Client: The target is MraZ, a transcriptional regulator from Mycoplasma mobile. Its site spans several helices, some strands and loops, and both ends of the chain.

The target sequence is: MFGSYEKTLDSKNRLVIPSKFRDELGETFYITLGFEKSLEFRSKKSFEEFSNKISSNNLLDSKMRELSRYIFANTIEVSSDKLGRVIILDNLLKKAEIEKDAVIVGVGNKAELWSKEKFEKITNIYENEENIKKLTQELFEKGAVL

The starting 76-residue minibinder is: GPYSPEVQRFLDFLANIPDPNEYMARFAARVMRELLEEAPSLEEAMEAMAEVNRIERDLPYFMQLGQRLKAEREAQ

The predicted pose of the binder on its target:
């Protein structure tokens, strides 16, 4: 999933899923509370891959068990309606600090939902060449390699 | 503007990846494993997850940047 789409949540907290994202997410998919005041949308397959990565270290590491509990406690399975709309729990919107004006953005195997204001602050980073140089250097140092 | 030789080579690499989704998934998974392994607490593990999310967001942007710069060079 790629691209960004401005969306407005309706009075019932419904979000219209971009048509380009519907086939990849499927009719039933997962919403997880992100780590940056966002919501993460994953297909069933993508969520299984994600959850397996988190769960693989649980037995020997207490922080990983705590991280798993945090993630799964803030995850819901949802279904879209015939109009491609999904109801988002008010509790999750509040935790992510997402109001009526939002942006949904594809980031490969997931989509992210942000408040519009917060997303605009994030994208302003990419408009400055010095920020791009810093971010690229940091990514290179983390082993974005060769 | 012009980038350092290392940054330009990295952007060129990203522009030519045959399967960008697979590359992003493997890279993000590797960074996640390394950062979580080093995190001593839940708080630091959550910060690690936030860093992985930033990388997953940044990487597609840099792929598009690399593709745009390649197209601009070829149009000259």
């Amino acid at each position: 999933m790629f691209g960004s789409y401005e969306k407005t949540l309706d009075s019932k907290n419904r979000l219209v899923i971009p048509s380009k994202f519907r086939d990849e997410l499927g009719e039933t998919f997962y919403i997880t509370l992100g780590f940056e005041k966002s919501l993460e949308f994953r297909s069933k397959k993508s969520f299984e891959e994600f959850s397996n990565k988190i769960s693989s270290n649980n037995l020997l590491d207490s922080k990983m068990r705590e991280l798993s509990r945090y993630i799964f406690a803030n995850t819901i399975e949802v279904s879209s309606d015939k109009l491609g709309r999904v109801i988002i729990l008010d509790n999750l919107l509040k935790k992510a600090e997402i109001e009526k004006d939002a942006v949904i953005v594809g980031v490969g195997n997931k989509a992210e939902l942000w408040s519009k204001e917060k997303f605009e602050k994030i994208t302003n980073i990419y408009e400055n060449e010095e920020n791009i140089k810093k971010l690229t250097q940091e990514l290179f140092e983390k082993g974005a390699v060769l | 503007g012009p980038y350092s030789p290392e940054v330009q080579r990295f952007l060129d690499f990203l522009a030519n990846i045959p399967d960008p989704n697979e590359y992003m998934a493997r890279f993000a998974a590797r960074v996640m494993r390394e950062l979580l392994e080093e995190a001593p607490s839940l708080e630091e593990a959550m910060e690690a997850m936030a860093e992985v999310n930033r990388i997953e967001r940044d990487l597609p942007y840099f792929m598009q940047l690399g593709q745009r710069l390649k197209a601009e060079r070829e149009a000259q």

Consultant: That design is the current lead until a mutant beats it. All structures and binding outcomes here are computed, not measured.

Client: Does the binder retain less affinity with histidine in place of Leu36, tyrosine in place of Asp58 and arginine in place of Leu59?

Consultant: Yes, far less is predicted, and no reliable pose emerges. Leu36 rests against target Met64, Asp58 hydrogen-bonds to target Tyr126, and Leu59 grazes target Leu139. Polar replacements for the leucines may suit those greasy neighbours poorly.

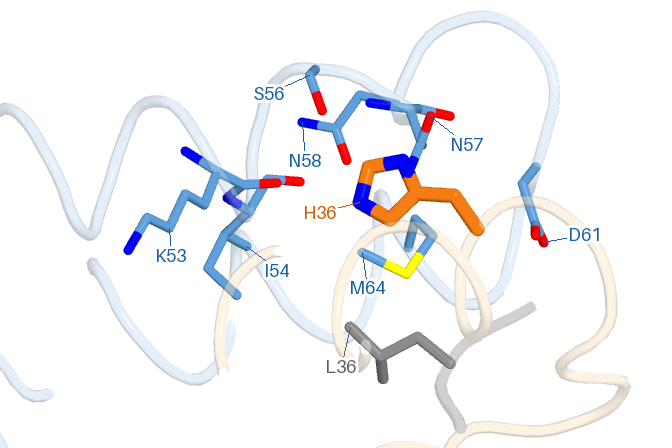
Histidine (orange) in place of Leu36 (gray), overlaid on the earlier pose, with target residues including Ile54 and Met64 in blue. Throughout, dashed lines are the polar contacts of just the one model drawn; some don't hold up in repeat predictions, and the text doesn't count them.

Client: Should valine in place of Met24, arginine in place of Ala28 and glycine in place of Ala29 keep, gain or lose binding?

Consultant: They are likely to keep about the same binding, so the current lead stays. Met24's contact with target Phe2 and Ala29's with target Lys53 vanish, and Arg28 brings a like charge near that lysine. New packing against target Ala144 and Val145 may compensate.

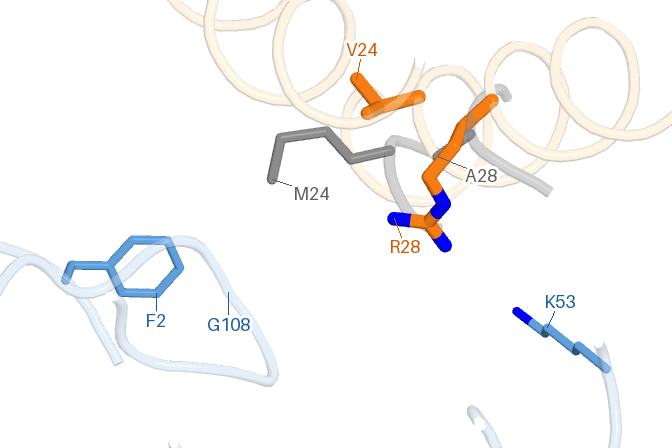
Valine in place of Met24 and arginine in place of Ala28, with target Phe2, Lys53 and Gly108.

Client: Tell me what glycine in place of Arg57 and phenylalanine in place of Tyr61 do to affinity.

Consultant: They leave predicted affinity about unchanged and are not adopted. Phe61 preserves the ring's packing against target Tyr126 and Ile132. Gly57 gives up salt bridges to target Glu36 and Glu112, plus considerable packing; the contacts don't explain why that costs so little.

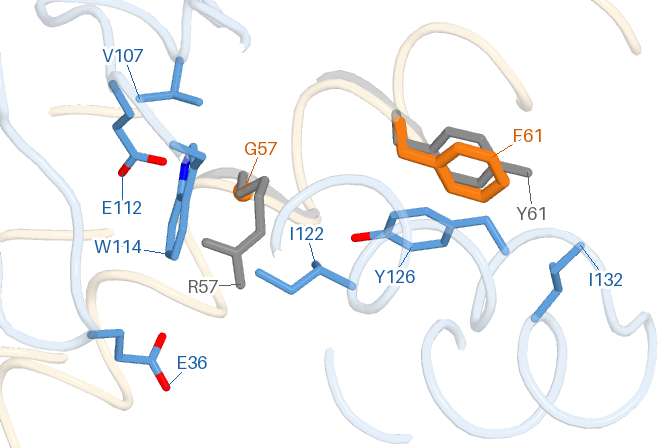
Glycine in place of Arg57 and phenylalanine in place of Tyr61, with target Glu36, Glu112, Tyr126 and Ile132.

Client: Classify binding as increased, decreased or unchanged with isoleucine in place of Pro2, arginine in place of Ala39 and valine in place of Ile55.

Consultant: Sharply decreased in the prediction, with no dependable pose. Pro2 hardly meets the target, but Ala39, in a loop, holds target Lys63 through a backbone hydrogen bond, and Ile55 lies against target Leu139 and Lys142. Arginine might repel Lys63, while valine may fall short of its partners.

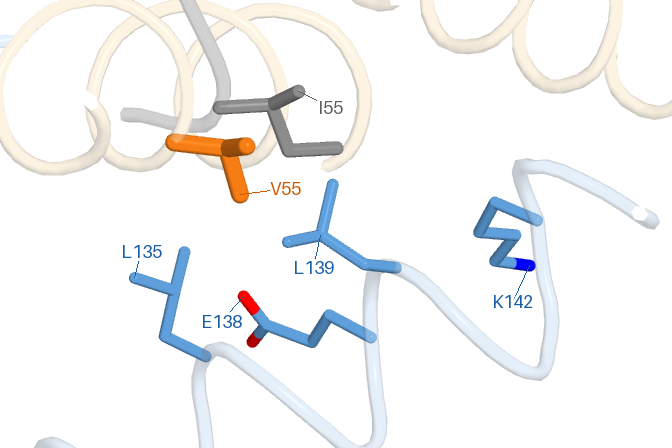
Valine in place of Ile55, with target Leu135, Glu138, Leu139 and Lys142.

Client: Is affinity lower with glutamate in place of Arg30 and lysine in place of Met32?

Consultant: Yes, it is predicted to be lower. In the binder's second helix, Glu30 touches target Leu146 but lacks arginine's hydrogen bond to the backbone of target Gly143. Lys32 loses a faint contact with target Ile54, and the binder shifts position.

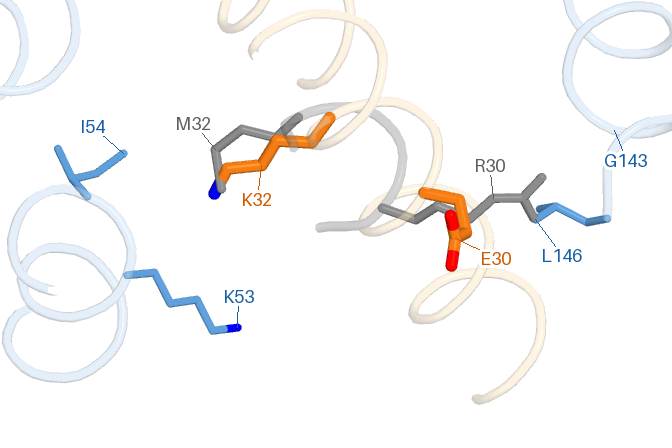
Glutamate in place of Arg30 and lysine in place of Met32, with target Lys53, Ile54, Gly143 and Leu146.

Client: Is binding kept, gained or lost with lysine in place of Leu42, lysine in place of Arg57 and asparagine in place of Tyr61?

Consultant: Much is likely to be lost, and the pose is uncertain. Leu42 packs against target Glu66 and Leu67, and Tyr61 against target Tyr126 and Ile132. Since an earlier mutant tolerates losing Arg57, the polar replacements at 42 and 61 seem likelier causes.

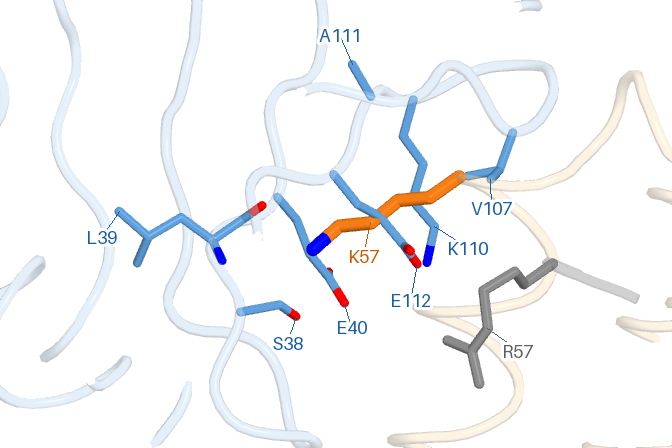
Lysine in place of Arg57, overlaid on the earlier pose, with target Glu40, Val107, Lys110 and Glu112.

Client: What do glycine in place of Glu56 and proline in place of Tyr61 do to affinity?

Consultant: They lower predicted affinity greatly, leaving no trustworthy pose. The mutant removes the acid that pairs with target Lys110 and the ring that meets target Tyr126. Glycine and proline also tend to destabilize helices, so the binder's third helix may suffer.

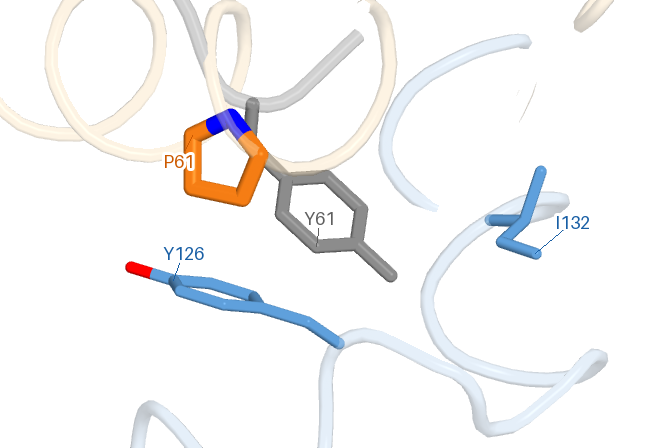
Proline in place of Tyr61, with target Tyr126 and Ile132.

Client: How would you classify binding with serine in place of Phe27, glutamate in place of Val31 and valine in place of Arg57?

Consultant: Decreased, by prediction. Ser27 hydrogen-bonds to the backbone of target Gly143 but loses the ring's packing against target Leu139 and Ala144. Val57 forfeits arginine's salt bridges, and the pose moves. A new salt bridge from Glu31 to target Lys142 apparently cannot compensate.

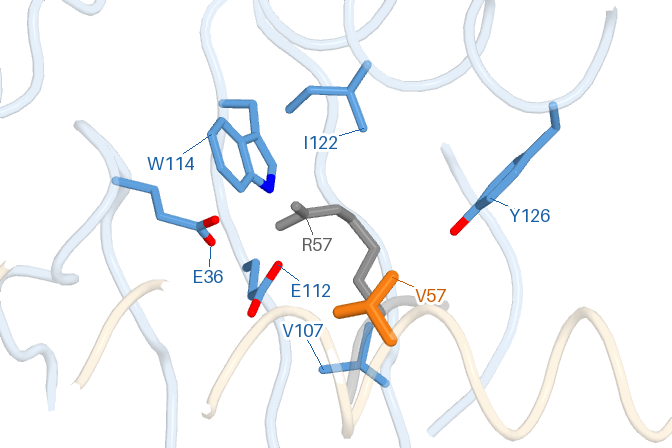
Valine in place of Arg57, with target Glu36, Val107, Glu112 and Tyr126.

Client: Does a mutant with glutamate in place of Ser4, serine in place of Asn21 and phenylalanine in place of Leu42 retain less affinity?

Consultant: No, it is predicted to hold more and becomes the current lead. Unlike Ser4, Glu4 engages target Lys133, forming a salt bridge. Phe42 keeps leucine's contacts and also reaches target Tyr70, while Ser21 lets go of target Phe2. Either the charge pair or the larger ring could explain the gain.

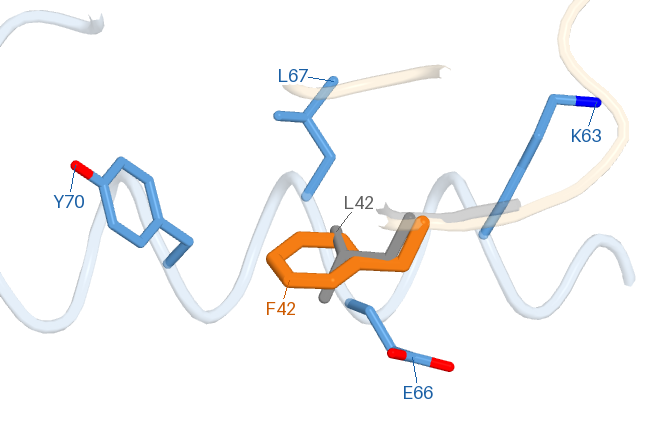
Phenylalanine in place of Leu42, with target Lys63, Glu66, Leu67 and Tyr70.

Client: Would aspartate in place of Phe42 and threonine in place of Ile55 keep, gain or lose binding?

Consultant: They are likely to lose a great deal, with no convincing pose. Phe42 covers target Leu67 and Tyr70, and Ile55 covers target Leu139. Smaller polar groups probably serve these patches badly, and aspartate may also repel target Glu66.

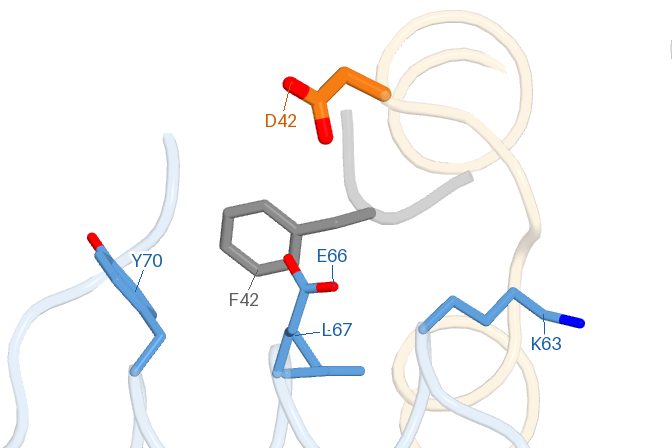
Aspartate in place of Phe42, overlaid on the earlier pose, with target Glu66, Leu67 and Tyr70.

Client: Tell me how affinity responds to glutamate in place of Val7, phenylalanine in place of Tyr23 and proline in place of Ala39.

Consultant: Computed affinity falls steeply, and the binder cannot be placed reliably. In the current lead, Val7 leans on target Lys133, Tyr23 brushes the target's C-terminal tail, and Ala39 hydrogen-bonds to target Lys63. Proline might distort the binder's loop, but the cause is unresolved.

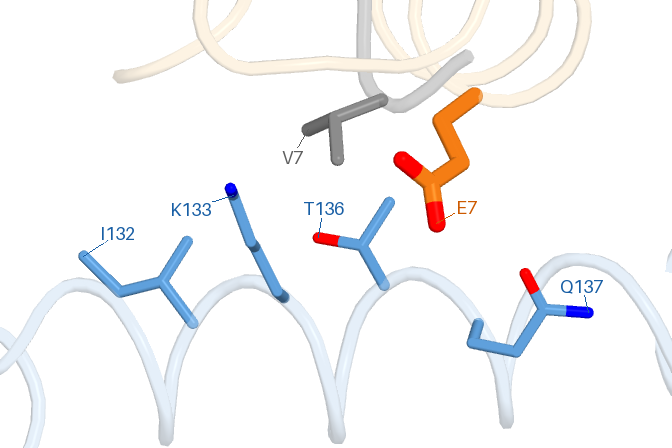
Glutamate in place of Val7, with target Ile132, Lys133, Thr136 and Gln137.

Client: Classify the effect of methionine in place of Arg9, glutamate in place of Arg57 and alanine in place of Gln64.

Consultant: Predicted binding is greatly decreased, without a settled pose. Arg9 and Gln64 only skim the target, whereas Arg57 pairs with target Glu36. Reversing a charge beside that acid plausibly costs more than removing it, as glycine does.

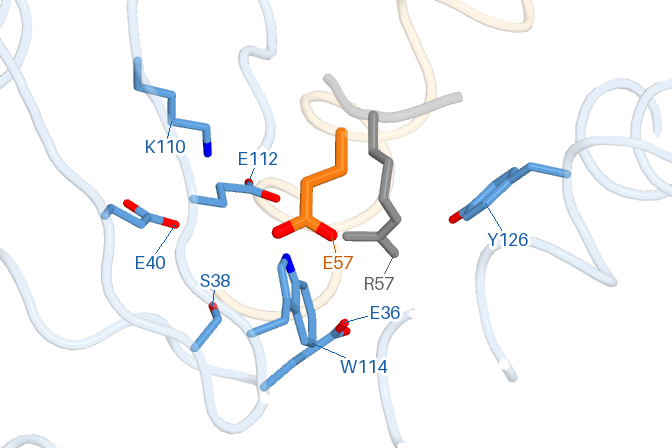
Glutamate in place of Arg57, with target Glu36, Glu40, Lys110 and Glu112.

Client: Is less affinity retained with tyrosine in place of Glu4 and isoleucine in place of Met49?

Consultant: Yes, much less is expected, and no pose is credible. Tyrosine cannot form Glu4's salt bridge with target Lys133. Flexible Met49 nestles among target Phe35, Phe50, Ile54 and Leu67, a pocket that shorter, branched isoleucine may fit poorly despite being hydrophobic.

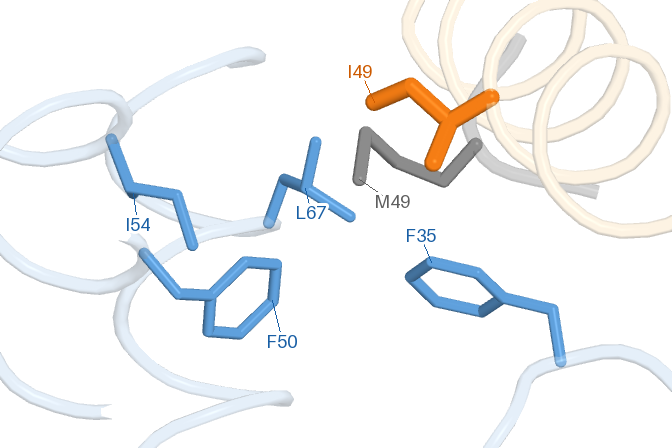
Isoleucine in place of Met49, with target Phe35, Phe50, Ile54 and Leu67.

Client: Should I expect binding to be kept, gained or lost with leucine in place of Ile55 and leucine in place of Phe62?

Consultant: A gain is likely, making this the current lead. Leu55 keeps the contacts with target Leu139 and Lys142. Leu62 still meets target Thr136 and Leu139 but releases Ile132 and Leu135. Elsewhere, binder Pro20 and Ser21 reach target Phe2 and Gly108, while binder Glu4 loses its salt bridge. The leucines may seat the helix better, though their contacts don't explain the gain.

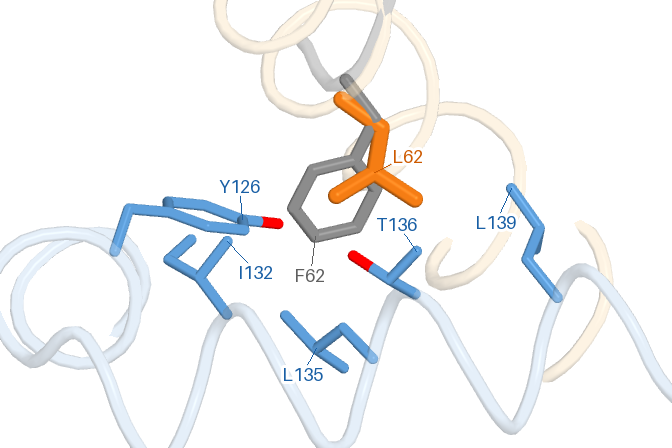
Leucine in place of Phe62, with target Ile132, Leu135, Thr136 and Leu139.

Client: What happens to affinity with valine in place of Glu6, leucine in place of Ala25 and phenylalanine in place of Leu36?

Consultant: Modelled affinity drops sharply. Val6 loses contact with target Phe140, and Leu25 presses against target Asn109. Phe36 keeps target Met64 and Leu67 and adds Ile54, but loses the backbone hydrogen bond to target Lys63. Binder Met49 also parts from Ile54, so the added bulk may disturb existing packing.

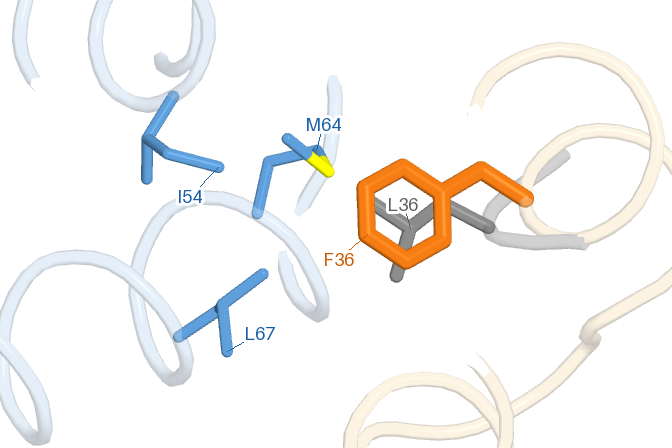
Phenylalanine in place of Leu36, with target Ile54, Met64 and Leu67.

Client: Is binding increased, decreased or unchanged with proline in place of Ala29, threonine in place of Ala39 and aspartate in place of Glu51?

Consultant: Heavily decreased, as computed. Yet Pro29 still touches target Lys53, Thr39 keeps its hold on target Lys63, and Asp51 loses only a glancing contact with target Lys142. These contacts explain little; proline may strain the binder's second helix.

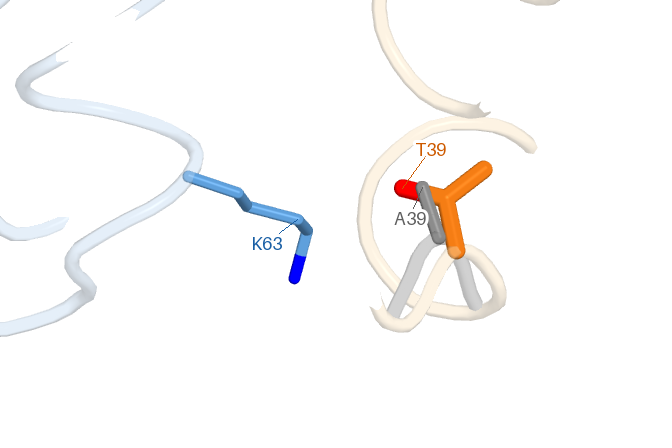
Threonine in place of Ala39, with target Lys63.

Client: Does the binder hold less affinity with phenylalanine in place of Tyr23, tyrosine in place of Arg26 and proline in place of Leu36?

Consultant: Yes, far less is predicted, with no secure pose. Arg26 is peripheral, but Tyr23 now hydrogen-bonds to the backbone of target Ala144, presumably through the hydroxyl that phenylalanine lacks. Proline may deform the helix where Leu36 meets target Lys63, Met64 and Leu67.

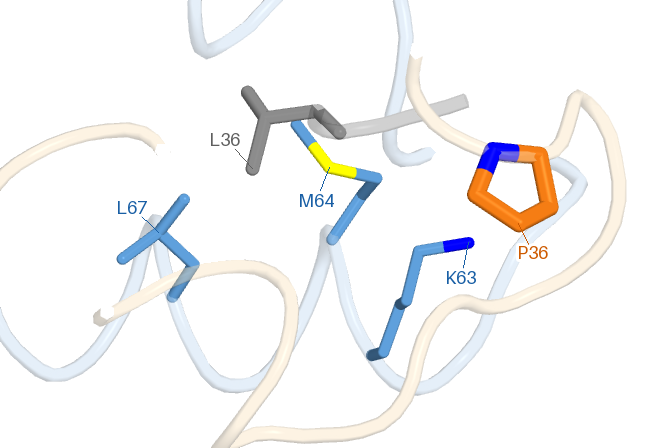
Proline in place of Leu36, overlaid on the earlier pose, with target Lys63, Met64 and Leu67.

Client: Are alanine in place of Val31 and alanine in place of Pro60 expected to keep, gain or lose binding?

Consultant: They are likely to gain binding, and both join the current lead. Position 31 has no lasting target contact either way. Ala60 keeps target Phe2 and adds Val107, and binder Glu4 regains its salt bridge with target Lys133. Removing proline may steady the third helix, though neither mutation is tested alone.

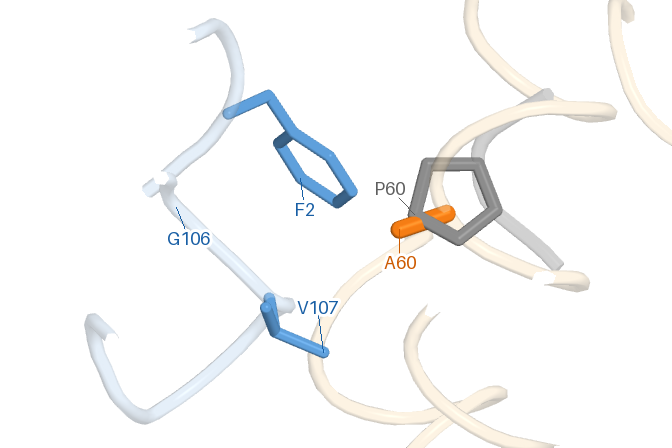
Alanine in place of Pro60, with target Phe2, Gly106 and Val107.

Client: Which design is best overall?

Consultant: That mutant, which is predicted to bind far better than the start. It carries forward Glu4, Ser21, Ala31, Phe42, Leu55, Ala60 and Leu62.

Its sequence is: GPYEPEVQRFLDFLANIPDPSEYMARFAARAMRELLEEAPSFEEAMEAMAEVNRLERDLAYLMQLGQRLKAEREAQ

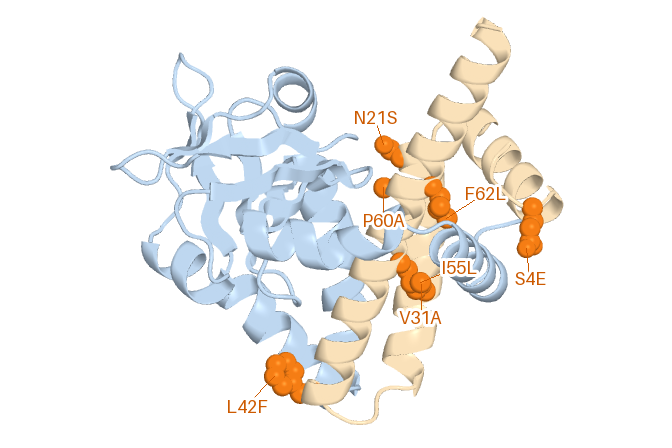
The whole final complex, with the target pale blue, the binder pale orange and side chains that differ from the start as orange spheres.

Client: What does this target want from a binder?

Consultant: The predictions favor well-fitted hydrophobic side chains along the third helix, though mutations come in groups, so individual roles are inferred. Binder Phe42 meets target Leu67 and Tyr70, flexible Met49 fills the pocket by target Phe35 and Phe50, leucines at 55 and 62 cover target Leu139, and an aromatic ring at 61 meets target Tyr126. From the second helix, Leu36 sits against target Met64, while Phe27 packs against the target's tail and Tyr23 and Arg30 hydrogen-bond to its backbone.

They also favor complementary charges, with binder Glu4 facing target Lys133 and binder Glu56 facing target Lys110, and alanine at binder positions 39 and 60. Binder Arg57 looks dispensable despite its salt bridges. They disfavor an acid at 57, charge at 42, smaller side chains at 55, rings at 36, and new prolines in the helices.